# Mutating an antibody Fv against a BON domain-containing protein

The target is a BON domain-containing protein from the Terrabacteria group.

Target sequence: MPNPRRLYTIRIAGRLGATALSAFPSMACELRGSETVLTGRLEDRSALFGVLAQIEALDLDLVELRCVGSRARSPESGHDHSPDCG

Starting heavy chain (HC) and light chain (LC), each numbered sequentially: VH: QVQLQESGPGLVKPSETLSVTCTVSGGSDSSIFRSWGWIRQPPGKGLEWIGSIFAEVIKTYNPSLKSRVTISVDTSKNQFSLKLSSVTAADTAVYYCARVLHEYGEEFVISFRGAFEHWGQGTLVTVSS VL: DIQMTQSPSTLSASVGDSVTITCRASQSDIDSLAWYQQKPGKAPKLLIYKIDELLSGVPSRFSGSGSGTEFTLTISSLQPDDFATYYCQQNGYIPPTFGQGTKLEIK

All structures and binding outcomes here are computed predictions, not experimental measurements.

## 1. LC position 92

For LC glycine 92 to leucine, predicted binding is higher. The starting antibody cannot be placed reliably on the target, and the new leucine in CDR-L3 makes no lasting contact. The benefit may be indirect, since replacing glycine restricts a loop's flexibility. This becomes the working design.

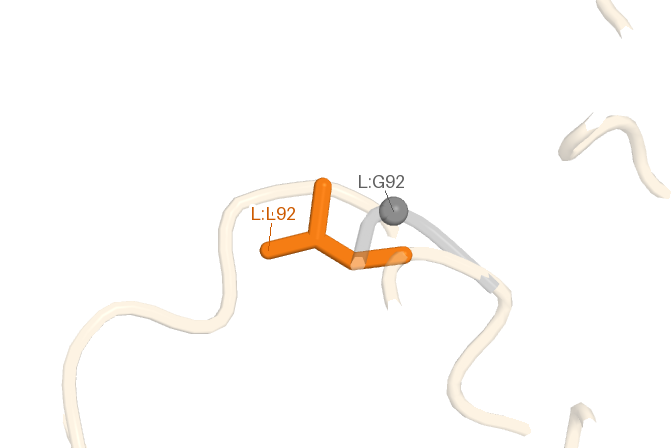
LC glycine 92 to leucine, with the old residue gray and the new orange; target residues, blue in close-ups, are too distant to appear. Here and below, any dashes link polar atoms that lie close in one sampled model; some don't hold up in repeat predictions, and the text doesn't count them.

## 2. HC positions 30 and 105, LC position 94

Owing to HC serine 30 to arginine, HC glycine 105 to isoleucine and LC isoleucine 94 to alanine, the modelled complex weakens. Beforehand, HC Ser30 has no regular partner, HC Gly105 grazes target Arg73, and LC Ile94 grazes target Asp61. Afterwards the binding mode is uncertain, and no single mutation can be blamed. All are discarded.

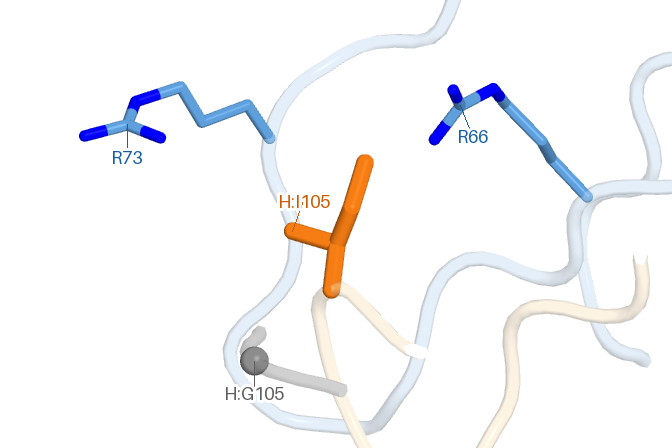
HC glycine 105 to isoleucine, with target Arg66 and Arg73.

## 3. HC position 32

HC isoleucine 32 to phenylalanine is predicted to do little to binding. The aromatic ring in CDR-H1 keeps isoleucine's packing against target Arg45 and Phe49 and also reaches Leu48, without evident benefit. The working design is unchanged.

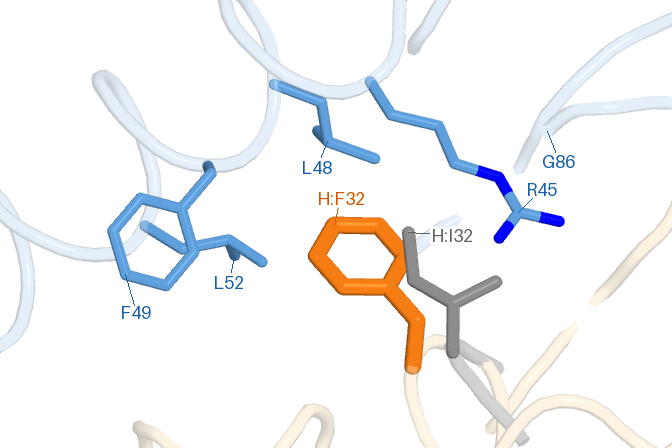
HC isoleucine 32 to phenylalanine, with target Arg45, Leu48 and Phe49.

## 4. HC positions 58 and 112

For HC isoleucine 58 to valine and phenylalanine 112 to methionine, computed binding is higher. In CDR-H2, the smaller valine keeps target Leu52 and Leu62 and adds Ile55, suggesting a good fit to this aliphatic patch. In CDR-H3, methionine gives up packing with target Glu64 and Leu65 but still lies against Leu62 and Val63, preserving the backbone hydrogen bond to Val63.

Elsewhere, HC Phe54 meets target Leu52 and Leu62, and HC Lys59 forms a salt bridge with target Glu56. HC Ile32, Phe33 and Arg113 lose target Arg45, Leu65 and Asp61, respectively. Both mutations are kept, though their contributions cannot be separated.

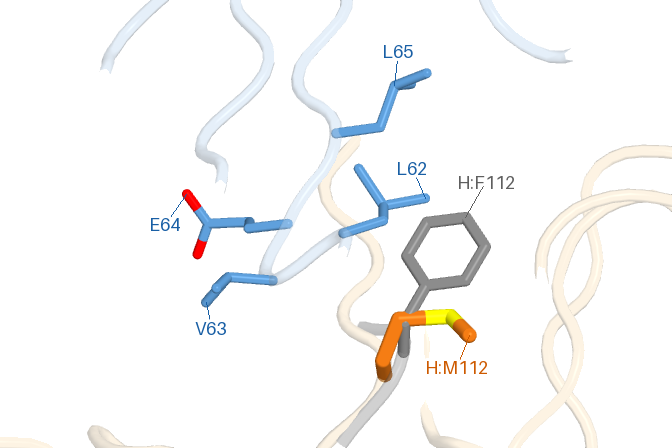
HC phenylalanine 112 to methionine, with target Leu62 through Leu65.

## 5. HC positions 32, 34, 59 and 104

Owing to HC isoleucine 32 to phenylalanine, arginine 34 to tyrosine, lysine 59 to threonine and tyrosine 104 to glutamate, the predicted complex strengthens. HC Thr59 keeps the backbone hydrogen bond to target Glu56 and replaces the salt bridge with a side-chain hydrogen bond.

The other sites disengage: HC position 32 leaves target Phe49, position 34 leaves target Ser82, and position 104 leaves target His81 through Pro83. HC Glu107 also loses target Val68. These contacts do not explain the gain. The whole set is carried forward.

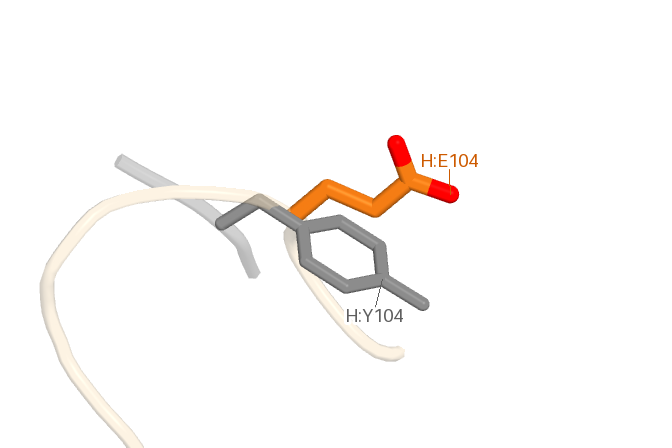
HC tyrosine 104 to glutamate, with the old binder overlaid on the new pose and no target residue near enough to draw.

## 6. HC position 33

HC phenylalanine 33 to tryptophan is predicted to reduce binding. The larger ring leaves target Arg45 for Leu48 and Gly86, an exchange that appears not to pay in this setting. The working design retains phenylalanine.

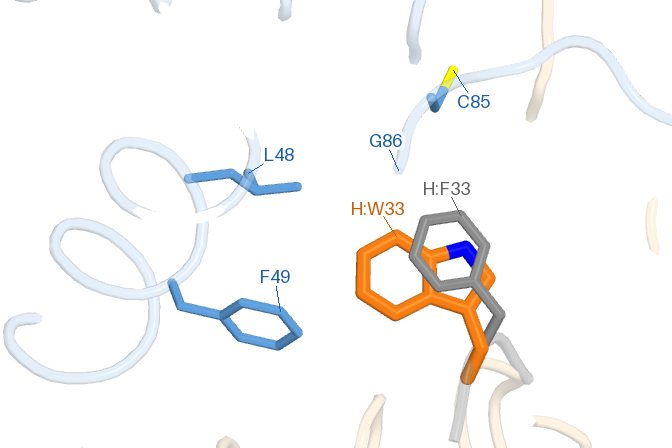
HC phenylalanine 33 to tryptophan near target Leu48, Phe49, Cys85 and Gly86, with the old binder overlaid on the new pose.

## 7. HC positions 58, 106 and 110

For HC valine 58 to leucine, glutamate 106 to threonine and isoleucine 110 to leucine, predicted binding is much lower. HC Leu58 still contacts target Glu56 and Leu62, and HC Leu110 keeps both packing and backbone pairing with target Leu65. HC position 106, previously free, brushes target Cys67 and Val68. Altered side-chain branching may matter, but the contacts leave so large a loss unexplained. None is kept.

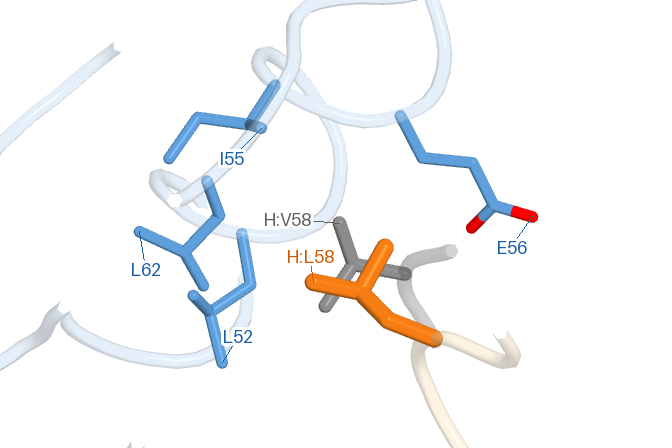
HC valine 58 to leucine, with target Leu52, Ile55, Glu56 and Leu62.

## 8. HC position 110

Owing to HC isoleucine 110 to valine, the modelled complex weakens. The backbone hydrogen bond with target Leu65 survives, but packing against it disappears. Valine, a carbon shorter, probably cannot reach far enough. Isoleucine stays.

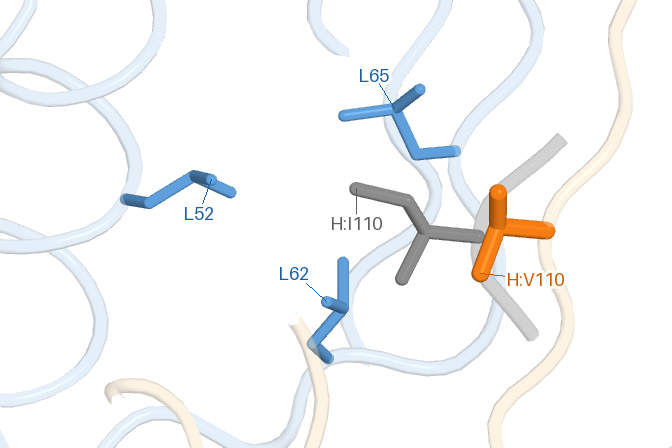
HC isoleucine 110 to valine, with target Leu52, Leu62 and Leu65.

## 9. HC positions 30, 107 and 108

Together, HC serine 30 to aspartate, glutamate 107 to aspartate and phenylalanine 108 to leucine are predicted to enhance binding. HC Asp107 retains the packing and salt bridge with target Arg66, adding packing with Val68 and a hydrogen bond to the Gly69 backbone. HC Leu108 keeps its backbone pairing with target Cys67, trades Leu65 for Pro83 and Cys85, and gains a backbone hydrogen bond to Ser70. HC position 30, previously unengaged, only grazes target Ser82.

The smaller CDR-H3 side chains may let the loop settle along the end of the target strand. All three mutations enter the working design.

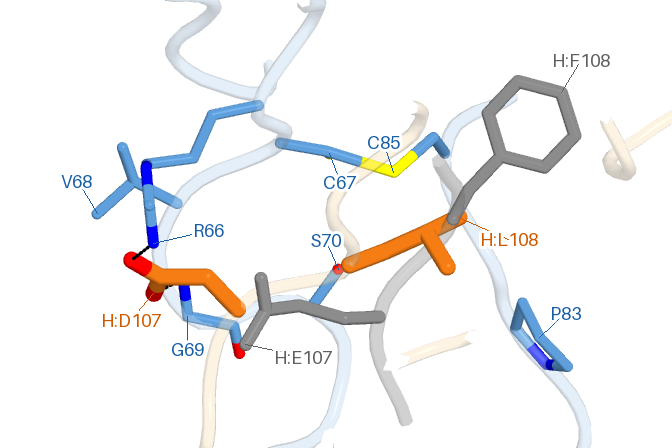
HC phenylalanine 108 to leucine and glutamate 107 to aspartate, with target Arg66 through Ser70, Pro83 and Cys85.

## 10. HC positions 55, 60, 105 and 107

For HC alanine 55 to proline, threonine 60 to valine, glycine 105 to methionine and aspartate 107 to serine, computed binding is far lower. No dependable arrangement of the complex remains. Valine lacks the hydroxyl that HC Thr60 offers the target Leu62 backbone, and serine cannot form a salt bridge with target Arg66. HC Ala55 only skims target Phe49 and Leu52, as HC Gly105 does target Arg71, but replacing them could distort the loops. Any of these effects may contribute, and the set is dropped.

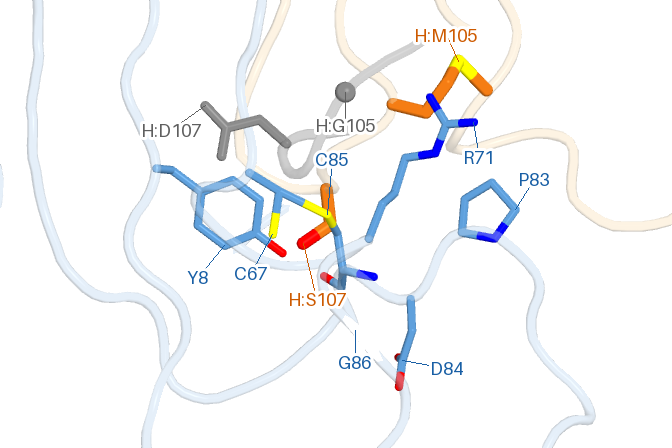
HC aspartate 107 to serine and glycine 105 to methionine, overlaid on the earlier pose, with target residues including Cys67, Arg71 and Pro83.

## 11. HC positions 58 and 110

Owing to HC valine 58 to glycine and isoleucine 110 to threonine, the predicted complex weakens sharply. Its geometry becomes uncertain. Glycine removes the side chain that rests against target Leu52, Ile55 and Leu62, while threonine offers target Leu65 a smaller, polar partner. Lost hydrophobic packing is a likely cause. Neither mutation is kept.

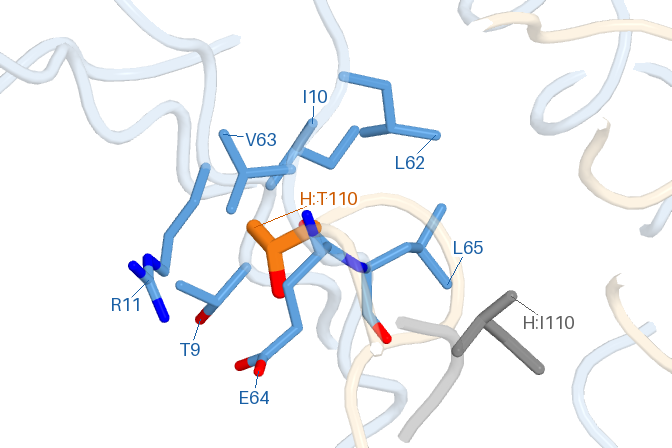
HC isoleucine 110 to threonine, overlaid on the earlier pose, with target Thr9 through Arg11 and Leu62 through Leu65.

## 12. HC position 57

HC valine 57 to isoleucine is expected to leave binding about the same. Packing shifts along the target helix from Leu52 to Phe49, Ala53 and Glu56, apparently an even trade. The working design keeps valine.

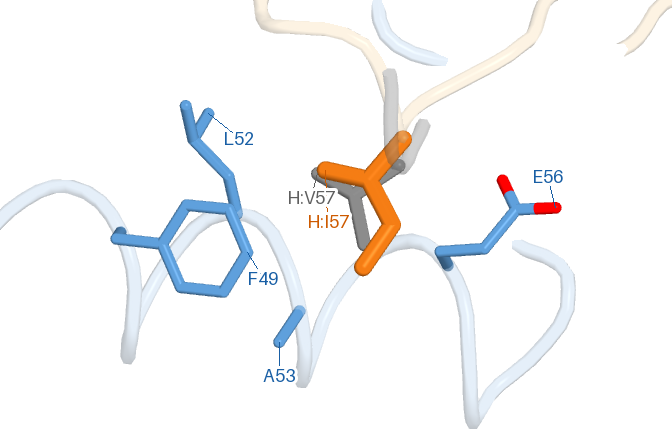
HC valine 57 to isoleucine, with target Phe49, Leu52, Ala53 and Glu56.

## 13. HC positions 31, 33, 57 and 109

For HC serine 31 to methionine, phenylalanine 33 to tryptophan, valine 57 to isoleucine and valine 109 to isoleucine, predicted binding is higher. HC Trp33 leaves target Arg45, keeps Cys85, and adds Leu48, Asp84 and Gly86. It also hydrogen-bonds to the target Asp84 backbone, which a phenylalanine ring cannot do.

HC Ile57 exchanges target Leu52 for Phe49 and Ala53, HC Ile109 keeps target Glu64 and Arg66, and HC position 31 remains unengaged. HC Phe32 gains target Leu48, while LC Leu92 loses a backbone hydrogen bond to target Arg11.

Tryptophan alone is unfavorable in design 6, so its value may depend on its surroundings, or the other mutations may supply the gain. All four are carried forward.

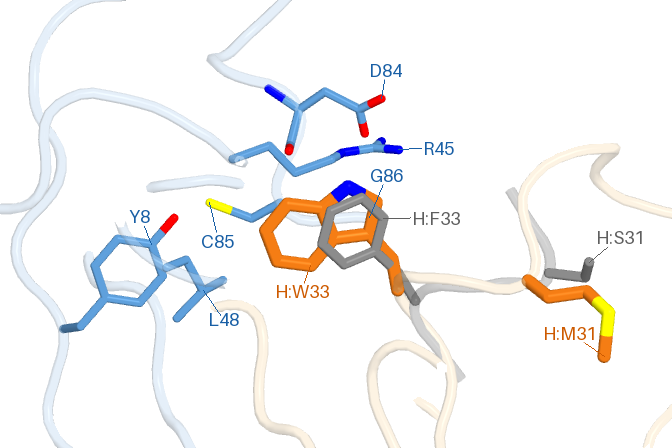
HC phenylalanine 33 to tryptophan and serine 31 to methionine, with target Tyr8, Arg45, Leu48 and Asp84 through Gly86.

## 14. HC position 108

Owing to HC leucine 108 to serine, the modelled complex weakens. Serine preserves the backbone bonds to target Cys67 and Ser70 and adds a side-chain hydrogen bond to Ser70, but loses packing with Arg71 and Cys85. HC Glu103 and Glu106 lose their backbone bonds to target Arg71, and HC Ile110 its packing with target Leu65, although HC Trp33 gains target Pro83. Nonpolar bulk here may help seat the whole loop. Leucine stays.

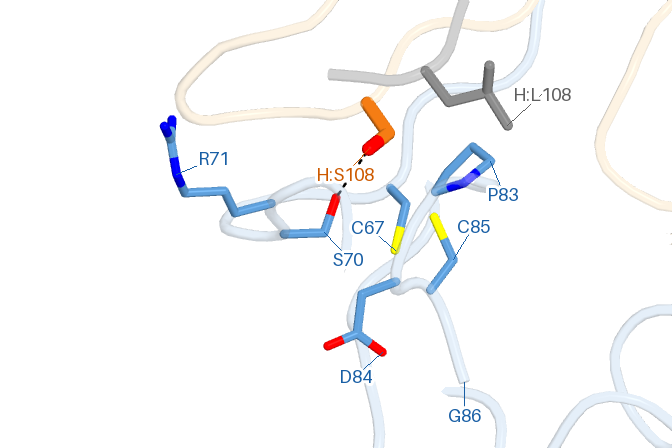
HC leucine 108 to serine, with target Cys67, Ser70, Arg71 and Cys85.

## 15. HC positions 57 and 102

HC isoleucine 57 to tyrosine with histidine 102 to tyrosine is predicted to reduce binding. HC Tyr57 shifts its packing from target Phe49 and Ala53 to Leu52 and Glu56, and hydrogen-bonds to the Phe49 backbone. HC Tyr102 replaces a glancing contact at target Arg71 with packing along Arg73 through Pro75 and a bond to the Arg73 backbone.

HC Ser28, Trp33 and Tyr34 gain contacts in the target's tail, but HC Trp33 loses target Gly86, HC Val58 loses target Ile55, and HC Thr59 loses its side-chain bond to target Glu56. The new tail contacts may not offset a disturbed fit at the helix. Both mutations are dropped.

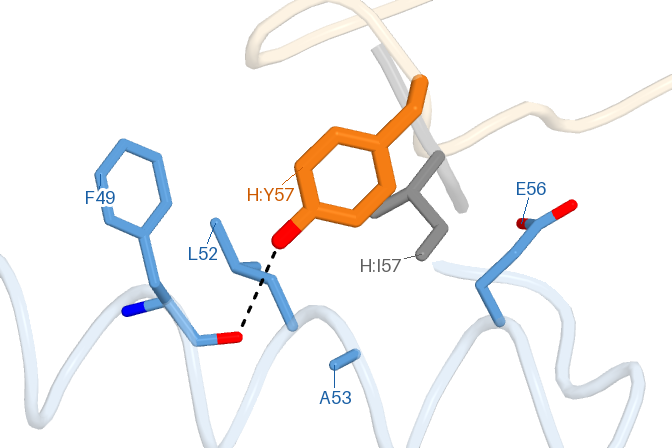
HC isoleucine 57 to tyrosine, with target Phe49, Leu52, Ala53 and Glu56.

## 16. HC positions 60 and 102, LC positions 51 and 94

For HC threonine 60 to serine, HC histidine 102 to asparagine, LC isoleucine 51 to alanine and LC isoleucine 94 to serine, predicted binding is roughly steady. HC Ser60 hydrogen-bonds to target Asp61 instead of packing there and bonding to the Leu62 backbone. HC position 102 grazes target Pro83 rather than Arg71. LC position 51 stays out of contact, and LC Ser94 leaves target Val63 to brush Asp61.

The salt bridge to target Asp61 passes from HC Lys66 to HC Arg113. HC Phe54 gains target Leu62, while HC Glu103 and Leu108 lose target Arg71. The changes appear to balance, and none is adopted.

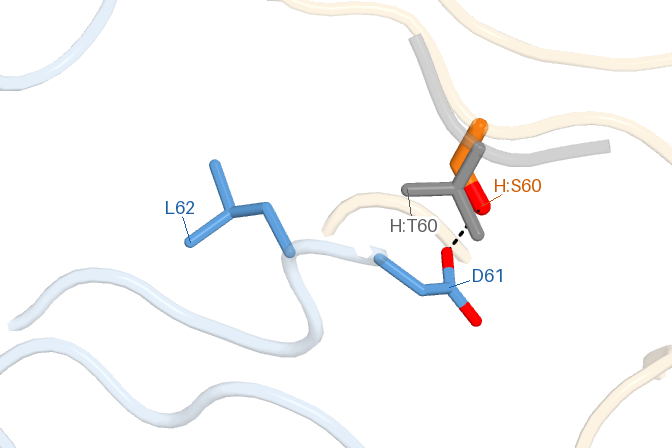
HC threonine 60 to serine, with target Asp61 and Leu62.

## The resulting design and what the target favors

Design 13 is the best overall, with a confidently modelled interface and far better predicted binding than the start.

Final sequence: VH: QVQLQESGPGLVKPSETLSVTCTVSGGSDDMFWYSWGWIRQPPGKGLEWIGSIFAEIVTTYNPSLKSRVTISVDTSKNQFSLKLSSVTAADTAVYYCARVLHEEGEDLIISMRGAFEHWGQGTLVTVSS VL: DIQMTQSPSTLSASVGDSVTITCRASQSDIDSLAWYQQKPGKAPKLLIYKIDELLSGVPSRFSGSGSGTEFTLTISSLQPDDFATYYCQQNLYIPPTFGQGTKLEIK

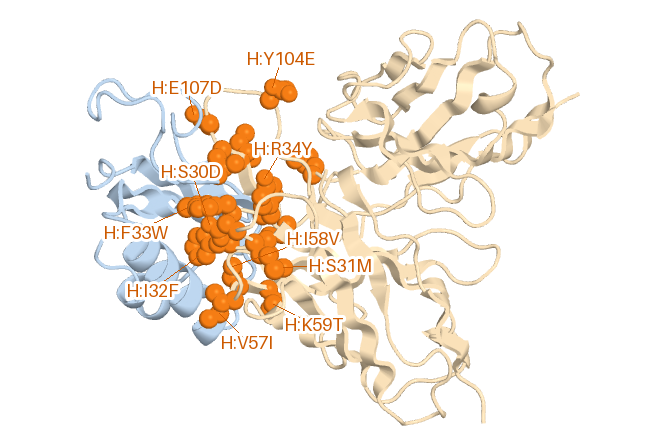
The final complex, with the target pale blue, the binder pale orange, and side chains that differ from the start as orange spheres.

Along the target strand, the predictions favor backbone pairing of HC Leu108, Ile110 and Met112 with target Cys67, Leu65 and Val63. Single mutations support leucine over serine at HC 108 and isoleucine over valine at HC 110, suggesting that this pairing needs nonpolar packing beside it. The favored design also sets an acidic side chain, HC Asp107, against target Arg66.

On the target helix, the predictions favor aromatic residues at HC 32, 33 and 54 around target Leu48 and Leu52, valine or isoleucine at HC 57, and valine at HC 58. At the polar rim, small hydroxyl side chains at HC 59 and 60 suit target Glu56 and the Asp61–Leu62 loop. HC Asp30, Lys66 and Arg113 complement target Arg45, Asp59/Asp61 and Glu64, respectively. These preferences rest mostly on grouped mutations and modelled contacts, so they are less certain.

The predictions argue against shrinking the hydrophobic anchors or making them polar, against combinations that strip the hydroxyl from HC 60 and the charge from HC 107, and against gaining tail contacts at the expense of the helix.